User: The target is a GIY-YIG nuclease family protein from Streptomyces, possibly just one domain of it.

Target sequence: MVNELQAQAARQRITAAYAAHEWAPHPNIDFGDLRATRKLAWAELESAGAPLDAPGQRIYLLGFVGPGPSLKLGMVTRTPSSPDNSVRQYLRSHERRAEAYRCFLVRAWISRPVRTMVRDWEQKALNAVGALDGTDRDGEYFYGADFDAAVAAAKAARKNSLAH

Starting minibinder: SLLEELIALVGPSEEAAEAIRALENIDPLSRPTVQYAMHLLRKAARKKFGSSGSGASRADQRRFKRIARRVKRALLRRVRRQARR

Predicted structure:
């Protein structure tokens, strides 16, 4: 069982190592810390107020470190006809794609399921995260954005999506 | 090259040095790496030219934008060629 405080310390060490540019040419990275950091990010997804395969519409944010550190914002919808574990498999595909470029998941957030208007919410959240100071947007990816600030901006955008 | 011209325009900084390291040392080059490097160069330009613009500062900002667009396009073409191998 990974202690949450130990996992948070591992995340801090991983984040600090990449901020110090230790990723090229030879990252000085503890692979145990990297494994614990990834497990913590997945635990954050699993603890988002509902199971990952709960029906409904959700937006998410994934934070990556590596030779192109970025945040990815997206949406996912699960219906009763969706395959089992479809949300988990979808999110793992993004993790695997990033790993092909030596980028690793270090932070993750997913919203509670909602019934409607996730596409509008996603668009408003993309605009809100892109408006954060010092942030550059490329589609669903952001560079220079703080993860916690991006989560807060995405959550706040839901109120704008519902303001009618 | 246009990249060398862009780097010369923004001048030395931690952001410019990191952008250079990312572009020169990362194999394979990827869209996230290019976008991150361009983000760093944009940040360096904002520091050097500032928001309190004189006429010369605004001219440098416009020149930066023109060159940066061309550099980004060229780098992303290289990423696409590498992905097709």
């Amino acid at each position: 069982m990974v202690n949450e405080l130990q996992a948070q310390a591992a995340r801090q060490r991983i984040t600090a190592a990449y901020a110090a540019h230790e990723w090229a040419p030879h990252p000085n990275i503890d692979f145990g810390d990297l494994r614990a950091t990834r497990k913590l990010a997945w635990a954050e997804l699993e603890s988002a107020g509902a199971p990952l395969d709960a029906p409904g519409q959700r937006i998410y944010l994934l934070g990556f470190v590596g030779p192109g550190p970025s945040l990815k914002l997206g949406m996912v919808t699960r219906t009763p006809s969706s395959p089992d574990n479809s949300v988990r498999q979808y999110l793992r595909s993004h993790e695997r794609r990033a790993e092909a470029y030596r980028c690793f998941l270090v932070r993750a957030w997913i919203s509670r399921p909602v019934r409607t208007m996730v596409r509008d919410w996603e668009q408003k959240a993309l605009n809100a995260v892109g408006a954060l100071d010092g942030t550059d947007r490329d589609g669903e990816y952001f560079y220079g954005a703080d993860f916690d600030a991006a989560v807060a901006a995405a959550k706040a955008a839901r109120k704008n999506s519902l303001a009618h | 090259s246009l990249l060398e011209e862009l780097i010369a325009l923004v001048g030395p900084s931690e952001e410019a040095a990191e952008a250079i390291r990312a572009l020169e040392n990362i194999d394979p080059l990827s869209r996230p790496t290019v976008q991150y490097a361009m983000h760093l160069l944009r940040k360096a330009a904002r520091k050097k030219f500032g928001s309190s613009g004189s006429g010369a500062s605004r001219a440098d900002q416009r020149r930066f934008k023109r060159i940066a667009r061309r550099v980004k396009r060229a780098l992303l073409r290289r990423v696409r060629r590498q992905a097709r191998r």

How does this design sit on the target?

Expert: Every structure and outcome here reflects a computational view of the interface, not a laboratory measurement. The binder's third helix lies across the target's strand residues D136, D138 and Y143 and its P67–P69 loop, using R31, T33, Q35, Y36, H39 and R42. From the second helix, E18 meets the target's H21 and A22 meets its W23. In the binder's connecting loop, I26 rests against the target's W23 and P67, and S30 against its Y101.

User: Determine whether predicted binding rises after Q35V.

Expert: No, it falls. In the third helix, Q35 lies against the target's D138 and Y143 and hydrogen-bonds to D138. Valine touches both but cannot form that bond, and its short, branched shape may fit poorly. Elsewhere, the binder's K72 gains a salt bridge to D138, while its H39 leaves the target's G144.

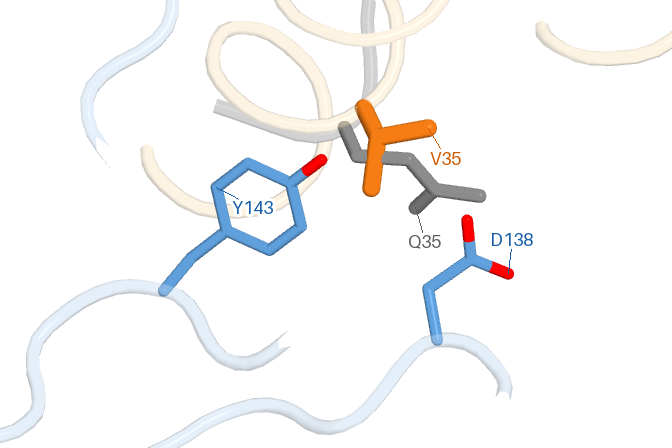
Q35V beside the target's D138 and Y143, with the old side chain gray, the new one orange and target residues blue. Only one of the repeated predictions is pictured each time, with dashes for its possible hydrogen bonds; the text follows the consensus of the predictions, so the two can differ.

User: My colleague expects S30T to bind more poorly than the best design so far. Is that so?

Expert: No, predicted binding is comparable. Either small hydroxyl side chain rests on the target's Y101 from this loop position. The binder's P32 also gains contact with Y101, to no clear benefit, so serine stays.

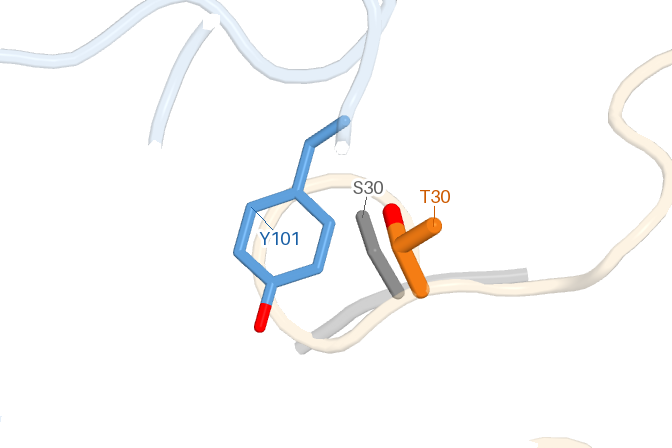
S30T with the target's Y101.

User: Verdict on Q35M?

Expert: Beneficial in the prediction, and it is carried forward. Methionine keeps the contacts with the target's D138 and Y143, though the hydrogen bond to D138 goes, as does one from the binder's T33 to the target's P67 backbone. A flexible, nonpolar chain may settle against the tyrosine ring better than glutamine or valine does.

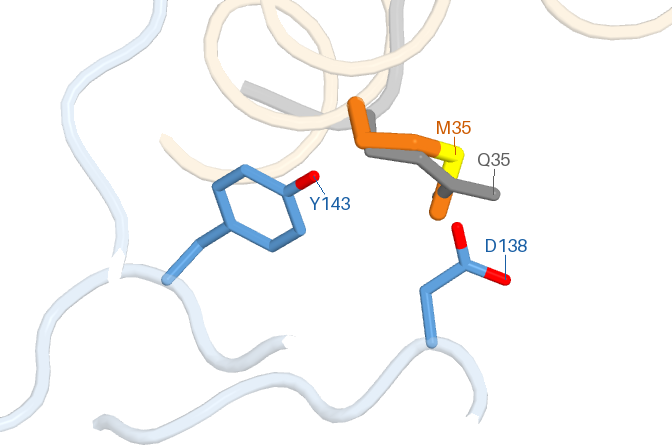
Q35M between the target's D138 and Y143.

User: Does modelled binding survive M35H intact?

Expert: No, it weakens sharply. Histidine touches the same target residues and restores a hydrogen bond to D138. The binder's E18 and Y36 gain contact with the target's W23, and its R42 with D136, while its P28 loses the target's Y101. The added contacts do not compensate, perhaps because a rigid ring fits poorly here.

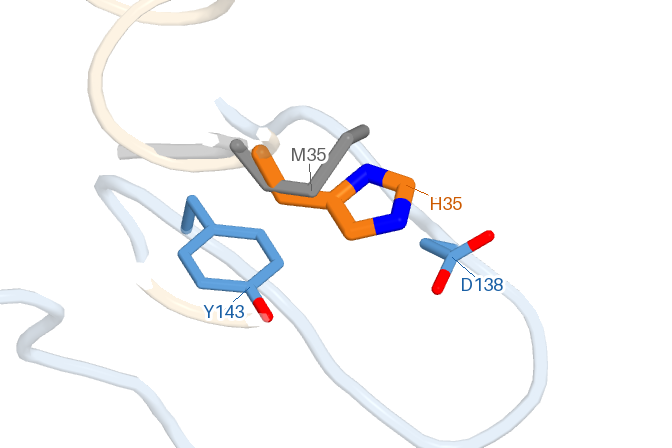
M35H near the target's D138 and Y143.

User: Will E18Q let the binder engage the target more strongly?

Expert: Yes, more strongly by prediction, so it joins Q35M in the best design so far. In the second helix, E18 touches and hydrogen-bonds to the target's H21, whereas glutamine only grazes the target's E22 and W23. The binder's P28 also loses the target's Y101. These contacts do not explain the gain, though removing a negative charge near E22 may help.

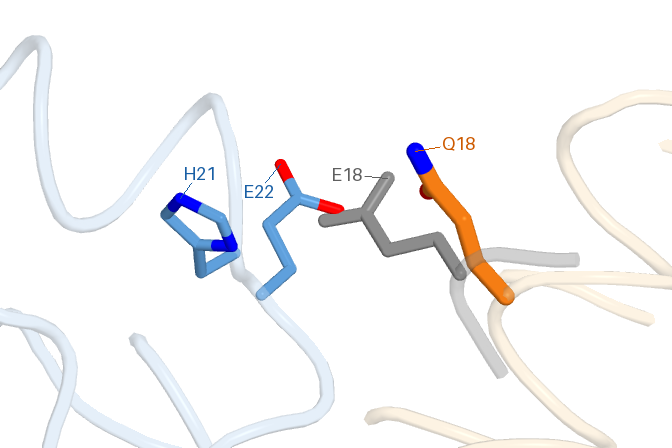
E18Q with the target's H21 and E22.

User: Suppose R21L were introduced. What would happen to binding?

Expert: It is predicted to weaken. Both side chains lie against the target's W23 from the second helix, so the contacts leave the cause open. Arginine's long reach and positive charge may suit the tryptophan ring better than leucine does.

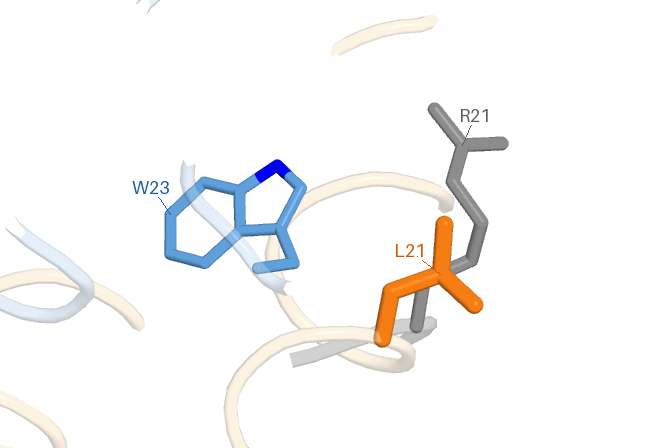
R21L against the target's W23.

User: Determine whether computed binding rises after D27S.

Expert: No, it stays flat. This binder loop position only brushes the target's R102 with either residue, so its charge seems to matter little. The binder's T33 regains its hydrogen bond to the target's P67 backbone, but the mutation is not kept.

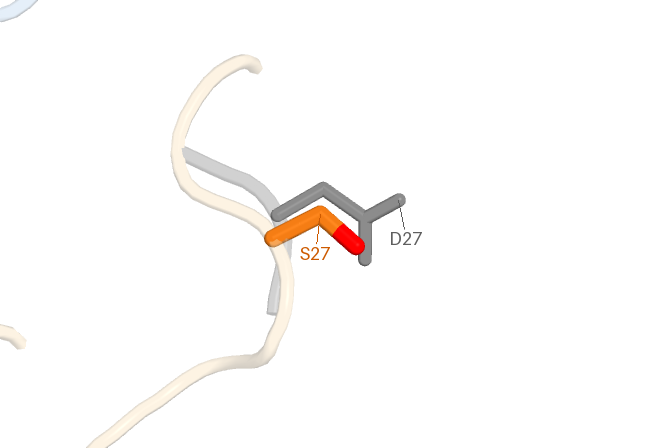
D27S, with no target residue close enough to be drawn.

User: Is my colleague right to expect M35R to bind more poorly than the best design so far?

Expert: Yes, the predicted drop is large. Arginine keeps methionine's contacts with the target's D138 and Y143 and adds a salt bridge to D138. The binder's K72 and R46 also gain bridges, to D138 and D136 respectively. However, its R31 loses D138, and its P32 and H39 lose the target's G68 and G144. The new charge may unsettle the surrounding interface.

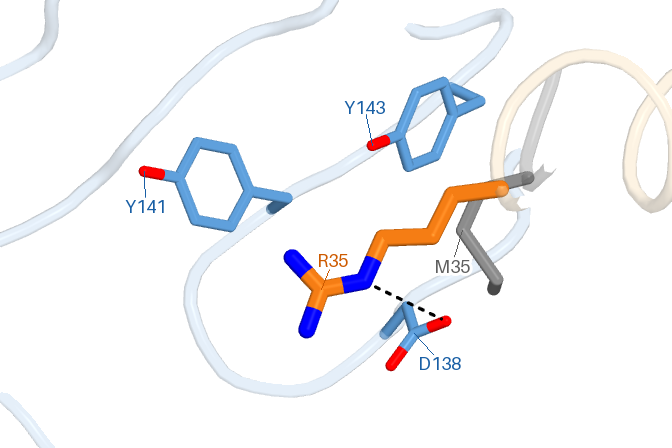
M35R among the target's D138, Y141 and Y143.

User: Verdict on T33L?

Expert: Neutral, as modelled. Near the start of the third helix, threonine skims the target's P67 and G68, while leucine sits against P67. That nonpolar contact brings no clear gain, so threonine stays.

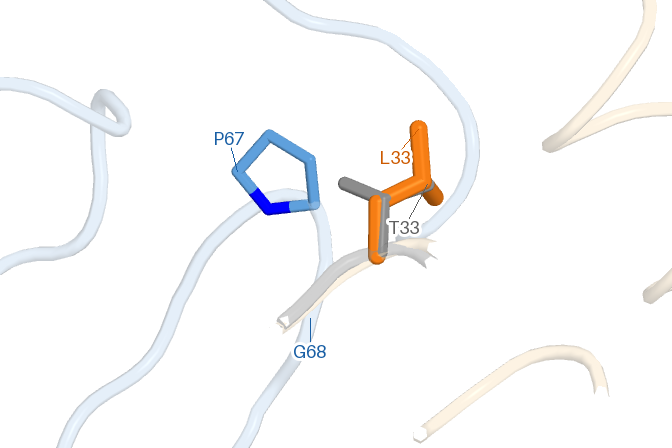
T33L beside the target's P67 and G68.

User: Does predicted binding survive T33V intact?

Expert: Yes, intact but no better, so it is not adopted. Valine, much like threonine with a methyl in place of the hydroxyl, also makes firmer contact with the target's P67. The position appears tolerant of both polar and nonpolar residues.

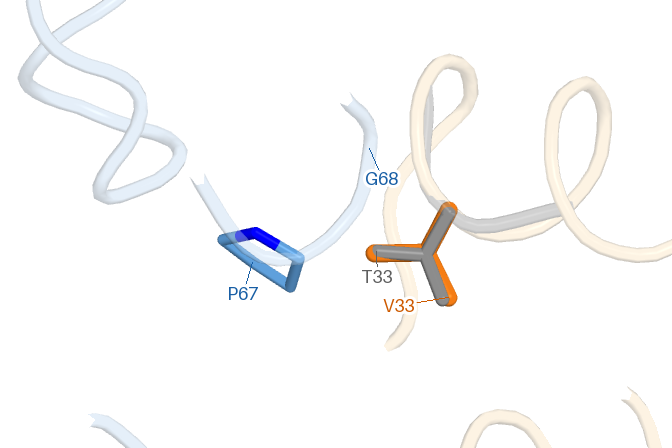
T33V near the target's P67 and G68.

User: With Q18 now in place, will M35H let the binder engage more strongly?

Expert: No, less strongly in the prediction. Histidine again adds a hydrogen bond to the target's D138 while touching D138 and Y143, and the binder's T33 bonds to the target's P67 backbone. Methionine still fares better, which suggests that fit matters more here than hydrogen bonding.

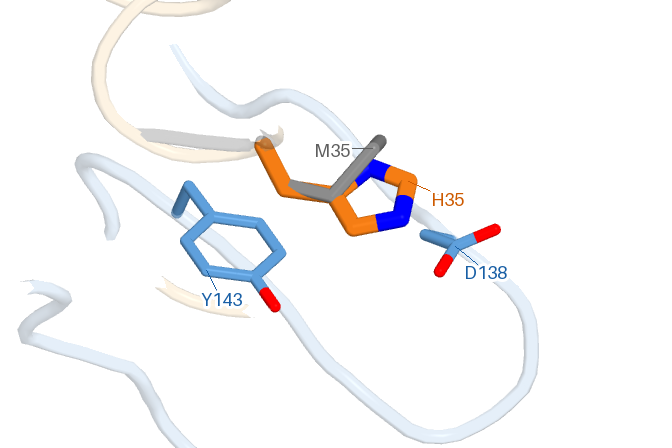
M35H with the target's D138 and Y143.

User: Suppose we introduce R46Q. What happens to binding?

Expert: Little change is predicted, and arginine stays. Farther along the third helix, R46 has only glancing contact with the target's G134 and D136, and glutamine has no lasting contact. This charge seems too peripheral to contribute much.

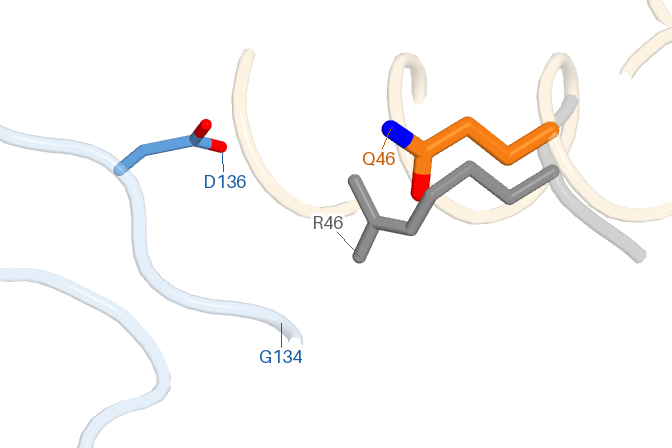
R46Q near the target's G134 and D136.

User: Determine whether modelled binding rises after M35F.

Expert: No, it falls steeply. Phenylalanine touches the target's D138 and Y143 just as methionine does, so the contacts alone do not explain it. Being nonpolar is apparently not enough, and as with histidine, a stiff ring may be the wrong shape.

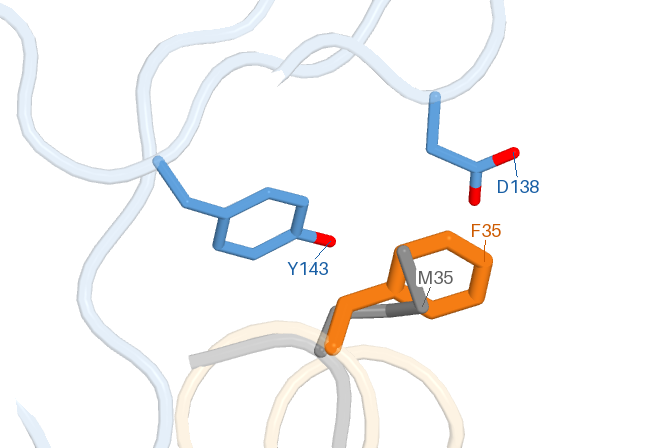
M35F against the target's D138 and Y143.

User: My colleague predicts poorer binding for H39Y than for the best design so far. True?

Expert: Yes, the prediction agrees. From the third helix, H39 lies against the target's D136, Y143 and G144 and hydrogen-bonds to D136. Tyrosine keeps the packing but loses the bond, probably because its larger ring carries the polar group out of position.

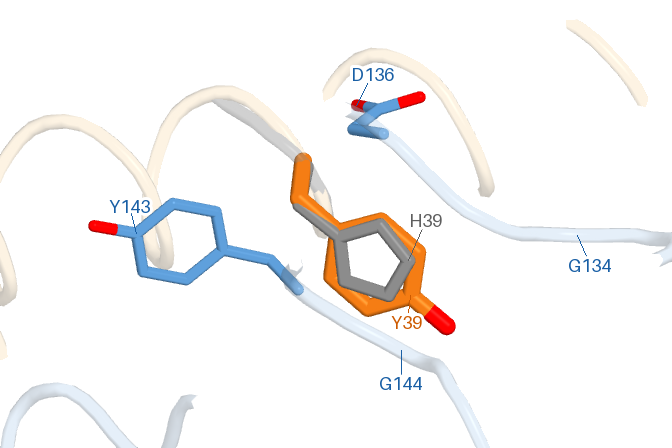
H39Y among the target's G134, D136, Y143 and G144.

User: Verdict on A22R?

Expert: Beneficial for predicted binding, and it joins Q35M and E18Q. The second-helix alanine touches the target's W23. Arginine instead lies along the target's E22, forms a salt bridge with it and hydrogen-bonds to the target's P67 backbone. Its length and charge plausibly let it link two target loops that alanine cannot reach.

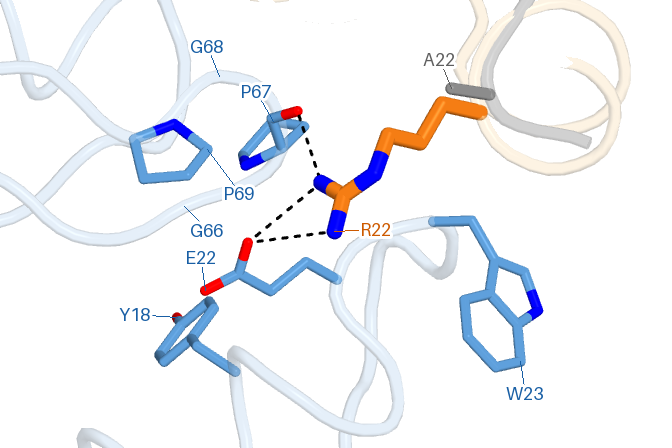
A22R with the target's Y18, E22, W23 and G66–P69.

User: Does computed binding survive Q18A intact?

Expert: Yes, it is about the same, and glutamine stays. Neither residue holds a stable contact with the target in this design. That fits the idea that the earlier gain came from removing glutamate, more than from anything glutamine supplies.

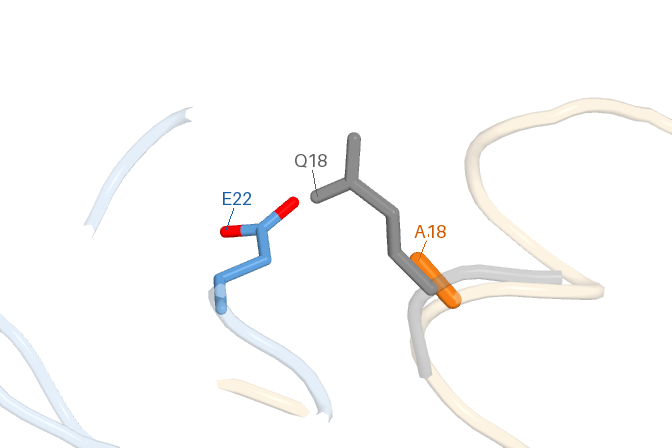
Q18A near the target's E22.

User: Will N25V let the binder engage the target more strongly?

Expert: No, about as strongly by prediction. At the end of the second helix, asparagine grazes the target's W23 and P25. Valine rests on P25, and the binder's Q18 picks up the target's H21. As at position 33, nonpolar contact with a proline adds little, and the mutation is not kept.

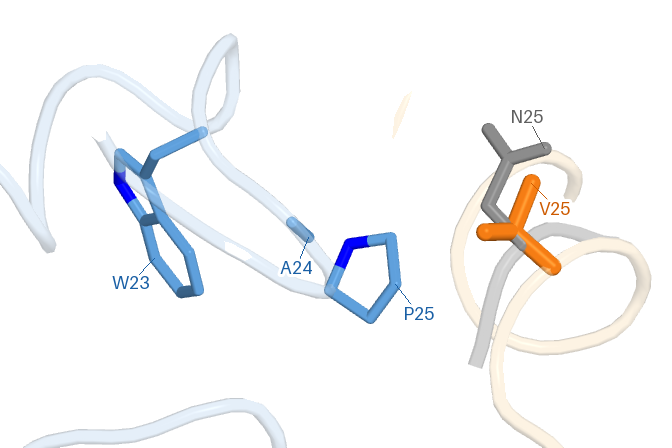
N25V beside the target's W23, A24 and P25.

User: Suppose M35R were introduced now that the binder carries R22. What would happen?

Expert: Predicted binding would weaken. Arginine again touches the target's D138 and Y143 and forms a salt bridge with D138. This time no contacts are lost elsewhere, which suggests that arginine itself suits the spot less well than methionine.

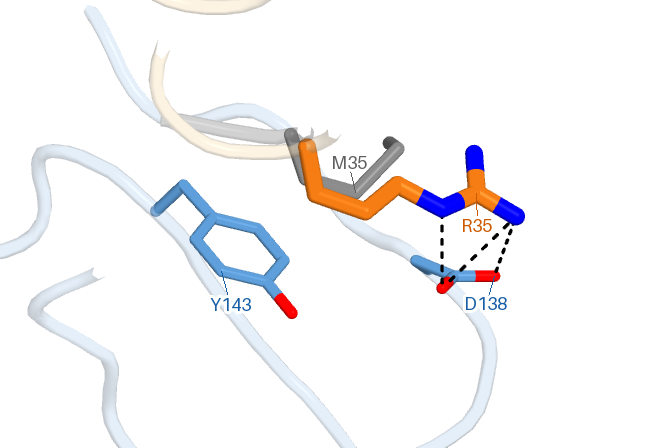
M35R next to the target's D138 and Y143.

User: Which design is best overall, and what does this target want?

Expert: The best carries E18Q, A22R and Q35M. It is predicted to bind far better than the start, with a confidently modelled interface.

Final sequence: SLLEELIALVGPSEEAAQAIRRLENIDPLSRPTVMYAMHLLRKAARKKFGSSGSGASRADQRRFKRIARRVKRALLRRVRRQARR

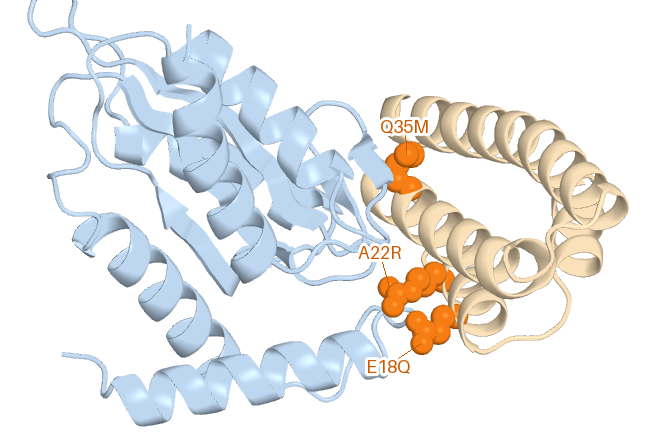
The whole final complex, with the target pale blue, the binder pale orange and side chains that differ from the start as orange spheres.

The predictions favor flexible, nonpolar methionine at binder position 35, against the target's D138 and Y143, and histidine at 39, bonding to D136. They favor arginine at 21, against the target's W23, arginine at 22, reaching the target's E22 and P67 backbone, and an uncharged residue at 18.

The binder's R31 and R42 form salt bridges to the target's D138 and D136, while its I26, P32 and Y36 cover the P67–P69 loop and neighboring aromatic rings, though no round tests those five. Binder positions 25, 27, 30, 33 and 46 tolerate the mutations tried.

The predictions disfavor glutamate at 18, leucine at 21, tyrosine at 39, and valine, rings or arginine at 35, where even an added hydrogen bond or salt bridge does not make up for losing methionine.